# Reshaping a minibinder against an extracellular protein from Lactiplantibacillus fabifermentans

What stands out at this site? An arginine near the target's C-terminal end, lying close to acidic strand residues and within reach of the binder's third helix. Beside it runs a glycine-rich loop that the binder's first helix covers. The binder is an 85-residue minibinder. Its structures and the binding effects described here are plausible, but all are computed predictions, not measurements.

Target: MRKRWWLLGLLVVILGLGWLGYDHIYLESDNHATQMIDTQLNTAVKSSHHTDLLKLAKDTKTEQFIRKIPKNAQFSETSGFQGGSKHDGLYVTAIDHHTIDLDVEQTGRTTWRVTKISVRS

Starting binder: MKIKLTRKQKIDIGGFFFKPLQSIIRRYFRRYKKGDDDKLMKIVNGHARIMVDILLEAGIDEEEVEDVVDEFIERVEYFLRKLKD

Predicted complex (target, then binder):
């Protein structure tokens, strides 16, 4: 009996299933940061001509994209923390069928602030 | 069996596999900046292969796994650009 191969196969399946279950359960538990980020972005997009959102643009490509966003578009599907550091964390969101990379600063134990956005190239 | 993923799940899975690489990427960044990226790319590619094996064994559809790989690579590239700045 080849125990090693069977155990490795089982481990991979268990980790994969655990990952999917974790993603389903723990993405909901990260809602606090995601809700704050969503609120900030969706408040900024509602500003006149998206001016508050334009302030967050990292580059000219993103500025041009922001000017073209439909008036009633909303950010959605904001990811959990993707890496980086407390002061320069990476998040991802979507608007108007485009993926947006976010630079986010954690400013307190329970507070986050979006500092820059960039449309994915 | 063919498991499909949402866009958010693809991003979050890619990020999950990326996060352990951050310290390794920082460690080898000096070499990468000089154009000596062989060691870093070998490590990144090795982690990507492990990720692919895990996802396929979990029953995730091949097309979905390809999308997760794309998100993982996007995270690595974005992080490298941020370190450059």

How does the starting design sit there? The arginine is the target's Arg120. In the model, binder Glu71 forms a salt bridge with it, Glu74 packs against it, and Arg75 brings a like charge near it while pairing with target Asp101. On helix 1, binder Arg7, Asp12 and Lys19 hydrogen-bond to the target's backbone. Below, "the parent" means the best design so far, and each mutant is compared with it.

## E57K

What happens when Glu57, on the binder's helix 2, becomes lysine? The score barely moves, and the parent stays. Neither side chain has a steady contact with the target, so reversing the charge here probably has little to act on.

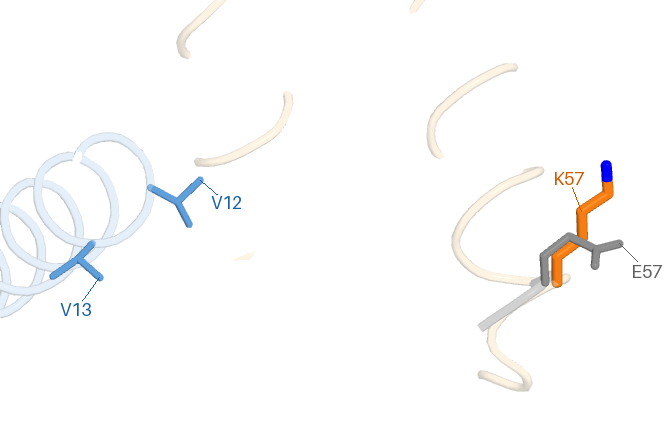
Close-up of E57K near target Val12 and Val13, with the old side chain gray, the new one orange and the target's residues blue. Dashes in these pictures mark polar contacts in a single prediction; the discussion ignores those that don't recur across predictions.

## D53E

Does a longer acid at binder position 53, also on helix 2, change anything? By the score D53E is on a par with the parent, which is kept. Asp53 has no steady target contact and neither does Glu53; the charge is also unchanged.

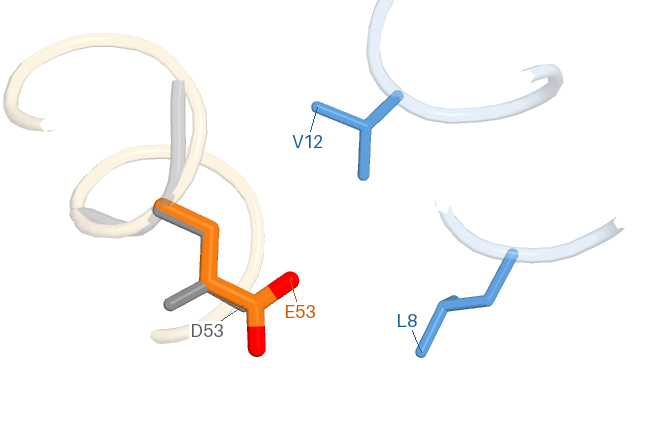
Close-up of D53E near target Leu8 and Val12, with the old binder laid onto the new pose.

## I54V

And if Ile54, next along helix 2, loses a little bulk as valine? The modelled interaction is essentially unchanged, so the parent remains. Both residues are greasy, and neither holds a steady contact with the target.

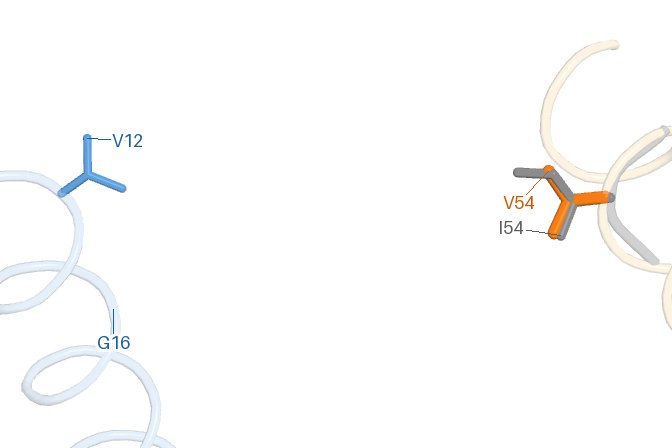
Close-up of I54V near target Val12 and Gly16.

## D12G

What if Asp12, on helix 1 over the glycine-rich loop, is cut back to glycine? This substitution is computed to be highly unfavorable, and the parent stays. Asp12 hydrogen-bonds to the backbone of target Gly80 and to Gln82. Glycine has no side chain to do either, and the model no longer places the binder with confidence.

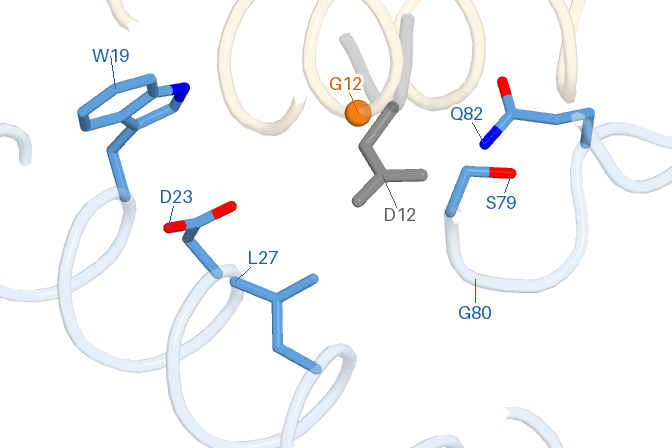
Close-up of D12G near target Trp19, Ser79, Gly80 and Gln82.

## D12K

Can lysine, long and positively charged, serve at position 12 instead? The mutant is far inferior by the score, leaving the parent in place. The aspartate's hydrogen bonds to Gly80 and Gln82 have no dependable replacement, because the predicted placement is again uncertain. Swapping an acid for a base is the likely problem.

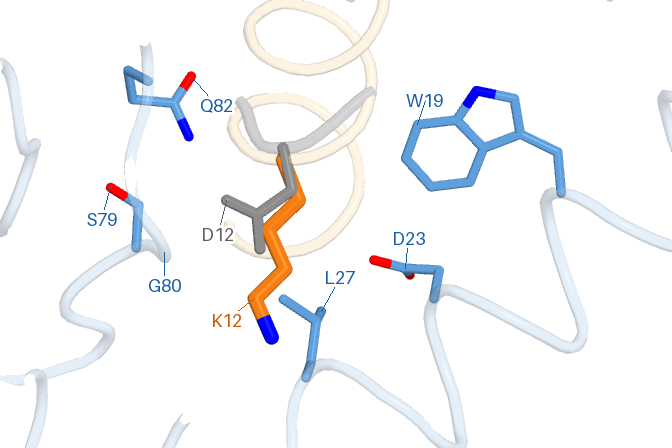
Close-up of D12K near target Trp19, Ser79, Gly80 and Gln82, with the variant laid onto the earlier design's pose.

## D12E

Then what of glutamate, which keeps the acid but adds length? D12E scores level with the parent, which is not replaced. Glu12 retains the hydrogen bonds to the Gly80 backbone and to Gln82, and also touches target Ser79. Across the three mutants, the acidic group seems to matter more than its exact reach.

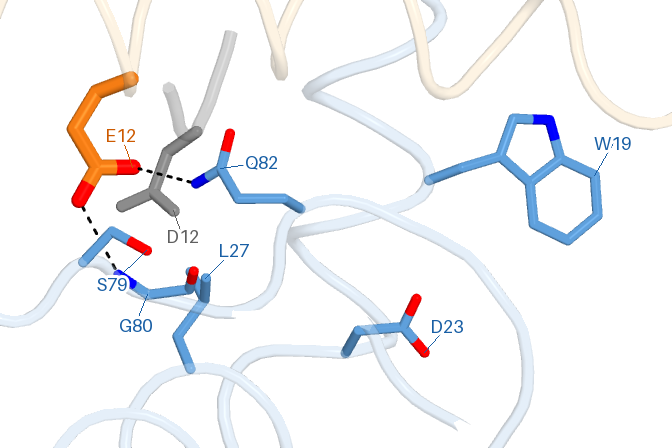
Close-up of D12E near target Trp19, Ser79, Gly80 and Gln82.

## R7P

How does the interface respond when Arg7, near the start of helix 1, becomes proline? The mutant is inferior by the score, and the parent is retained. Arg7 pairs with target Glu77, hydrogen-bonds to the backbone of Glu77 and Thr93, and packs against Ala94. Proline has no charge to offer Glu77, and the model finds no trustworthy placement.

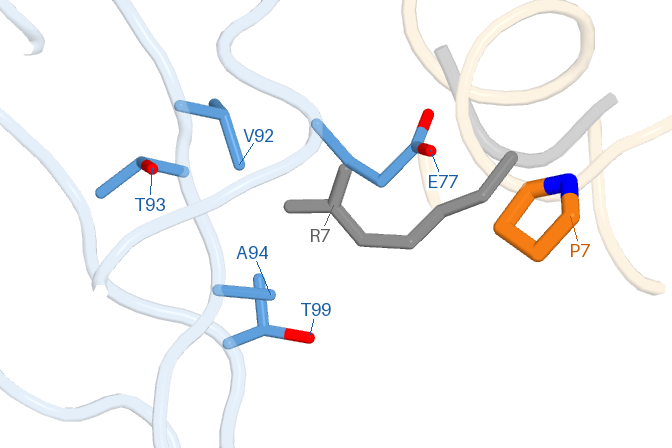
Close-up of R7P near target Glu77, Val92, Thr93, Ala94 and Thr99.

## R75T

What does threonine do in place of Arg75 on helix 3? The modelled interaction gets stronger, and R75T becomes the new parent. The arginine's salt bridge with target Asp101 is gone, but so is its like charge near Arg120, and that relief may outweigh the loss. Thr75 itself only grazes Gln82, Leu90 and Arg120, while neighboring binder Phe79 now packs against Gly83, Gly84 and Leu90.

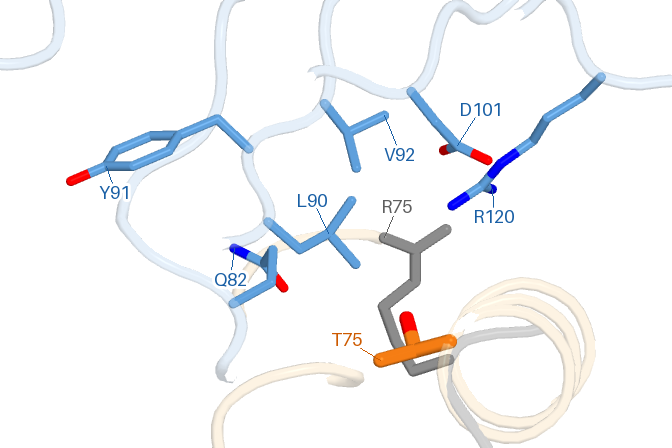
Close-up of R75T near target Gln82, Leu90, Asp101 and Arg120.

## K82R

Would arginine do the job of Lys82, near the end of helix 3? K82R is computed to be strongly unfavorable, so the parent carries on. Lys82 forms salt bridges with target Asp88 and Asp103. Arginine has the same charge, yet the model cannot settle on a pose. Charge alone therefore doesn't account for the result, and the contacts offer no clear reason.

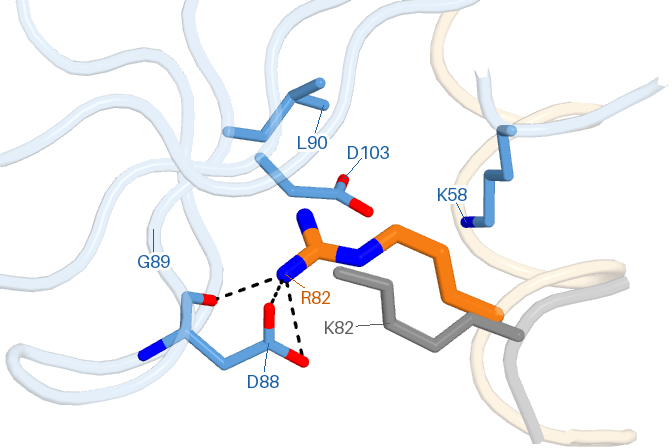
Close-up of K82R near target Lys58, Asp88, Leu90 and Asp103.

## E74H

What changes when Glu74, on helix 3, becomes histidine? E74H is superior by the score and becomes the parent. Glu74 merely packs against target Arg120, whereas His74 packs against and hydrogen-bonds to both Arg120 and Asp101. A polar ring that engages both residues plausibly explains the gain, even though Arg7 loses a hydrogen bond to Thr99.

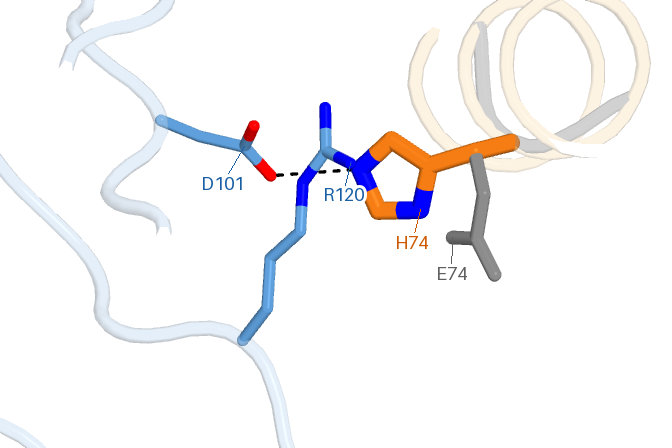
Close-up of E74H near target Asp101 and Arg120, with the old binder laid onto the new pose.

## I11Q

Is a polar side chain welcome at position 11, in the middle of the helix 1 contact? The modelled interaction gets weaker, and the parent holds. Ile11 packs against target Gln82 and Val92. Gln11 keeps those contacts and adds hydrogen bonds to Gln82 and Arg120, so new bonds alone don't ensure a better score. One possible cost is placing a polar group beside greasy Val92.

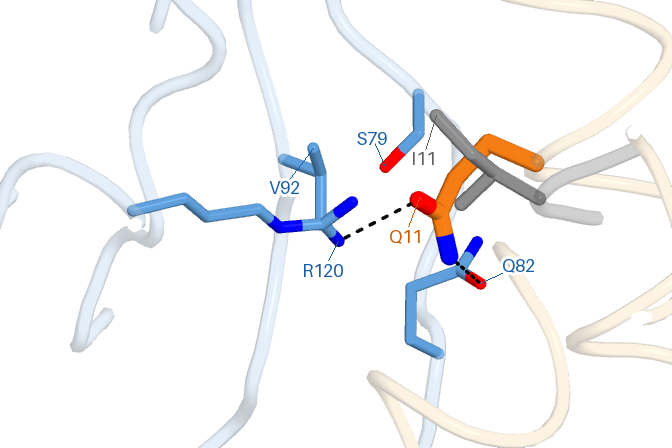
Close-up of I11Q near target Ser79, Gln82, Val92 and Arg120.

## H74V

What if position 74 trades its new histidine for valine? This mutant is far inferior by the score, and His74 stays in the parent. Val74 still packs against Arg120 but loses both hydrogen bonds and all contact with Asp101. A greasy side chain cannot replace those polar contacts, which probably explains much of the drop.

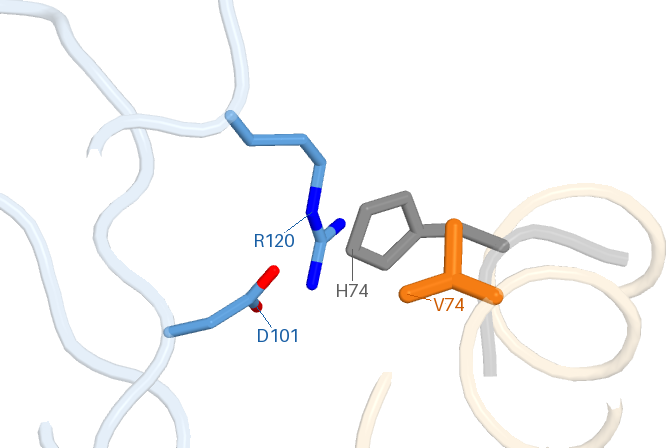
Close-up of H74V near target Asp101 and Arg120.

## Y78W

How does a larger aromatic fare at position 78 of helix 3? Y78W is computed to be favorable, and it becomes the parent. Tyr78 packs against target Leu90 and Asp101 and hydrogen-bonds to Asp103. Trp78 keeps the Asp103 bond and the Leu90 contact, gives up Asp101, and spreads onto Gly84 and Gly89. Its broader ring surface may suit this patch better.

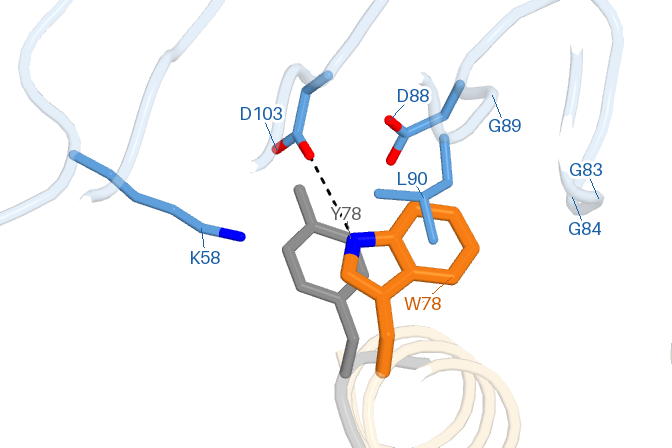
Close-up of Y78W near target Gly84, Gly89, Leu90 and Asp103.

## K19Y

Can tyrosine take over from Lys19, which lies across the loop from helix 1? The modelled interaction gets much weaker, so the parent is unchanged. Lys19 hydrogen-bonds to the backbone of target Phe81 and packs against Phe81 and Gln82. Tyr19 keeps only the packing on Phe81, and binder Phe16 also loses Trp19 of the target. The missing backbone bond is a likely part of the cost.

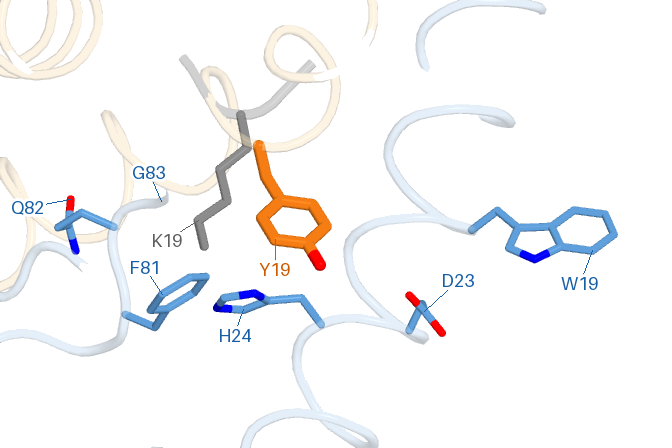
Close-up of K19Y near target Trp19, Phe81, Gln82 and Gly83.

## I11F

What about a greasy but bulkier residue at position 11? I11F comes out even with the parent, which is kept. Phe11 still packs against Ser79 and Val92, gives up Gln82, and reaches Glu77, Thr93 and Thr99. Nearby, Arg7 loses its salt bridge with Glu77 but gains a hydrogen bond to Thr99. These gains and losses may roughly cancel.

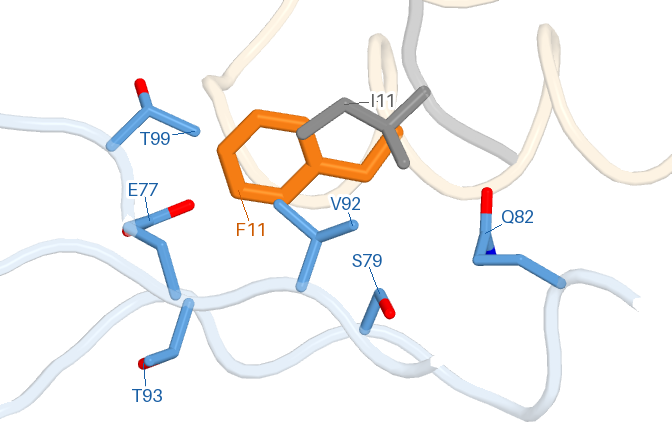
Close-up of I11F near target Glu77, Gln82, Val92, Thr93 and Thr99.

## R26H

Does it matter if Arg26, toward the end of helix 1, becomes histidine? By the score there is next to no difference, and the parent stands. Arg26 only brushes target Gly84, and His26 has no steady contact, so little is there to be lost.

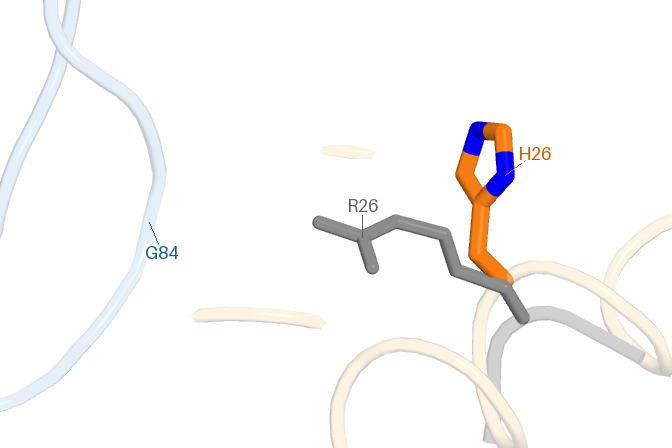
Close-up of R26H near target Gly84.

## Q22D

What if Gln22, on helix 1, becomes a shorter, negatively charged aspartate? Q22D is computed to be very unfavorable, and the parent remains. Yet both side chains hydrogen-bond to the backbone of target Gly84. The listed contacts therefore don't explain the fall.

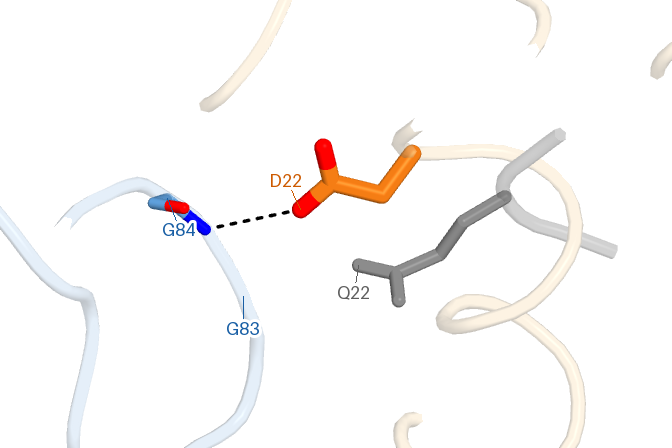
Close-up of Q22D near target Gly83 and Gly84.

## F16L

Does position 16, on helix 1, need an aromatic ring? F16L scores about the same as the parent, so no change is carried forward. Phe16 packs against target Trp19; Leu16 does too, and adds Leu20. A greasy side chain of either shape seems to be enough.

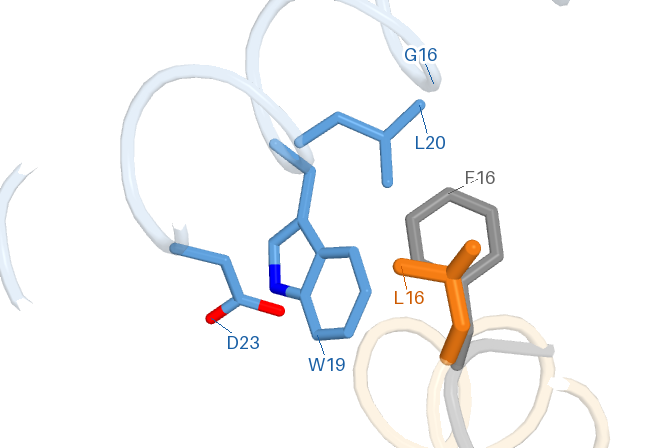
Close-up of F16L near target Gly16, Trp19, Leu20 and Asp23.

## The design that remains

Which design is best overall? It is the start plus R75T + E74H + Y78W, and it is far superior to the start by the score. Each substitution was favorable in the parent that received it.

Final binder: MKIKLTRKQKIDIGGFFFKPLQSIIRRYFRRYKKGDDDKLMKIVNGHARIMVDILLEAGIDEEEVEDVVDEFIHTVEWFLRKLKD

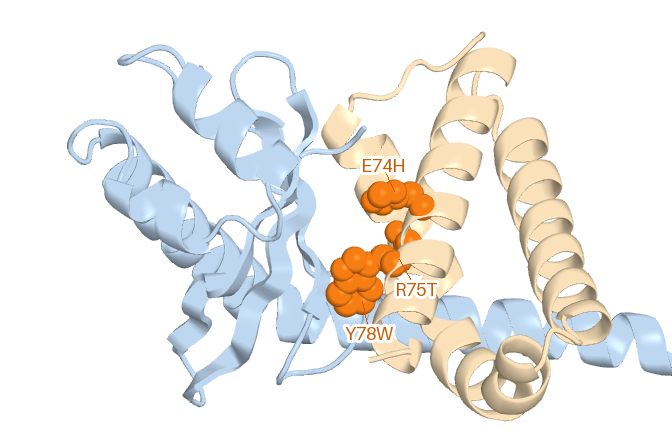
The whole final complex, with the target pale blue, the binder pale orange and the side chains that differ from the start shown as orange spheres.

## What this target wants from a binder

Where is the interface carried? In the models, helix 1 covers the glycine-rich loop and helix 3 handles the acidic strands and Arg120. The predictions favor an acid at position 12, where aspartate and glutamate both serve but glycine and lysine do not. They favor lysine over tyrosine at 19, glutamine over aspartate at 22, and arginine over proline at 7. Positions 11 and 16 suit greasy side chains: isoleucine or phenylalanine at 11, phenylalanine or leucine at 16.

And on helix 3? Histidine at 74 is preferred to both glutamate and valine, probably because it engages Asp101 and Arg120 together. Threonine is preferred to arginine at 75, and tryptophan to tyrosine at 78. Lysine at 82 faces Asp88 and Asp103, and even arginine is a poor stand-in, for reasons the contacts leave open.

What should be avoided? The predictions speak against losing the acid at 12, putting a polar residue at 11, or adding a positive charge beside Arg120 without good reason. Substitutions at 26, 53, 54 and 57, where target contact is slight or absent, change little. A hydrogen bond is no guarantee either: I11Q gains two and Q22D keeps its own, yet both score worse.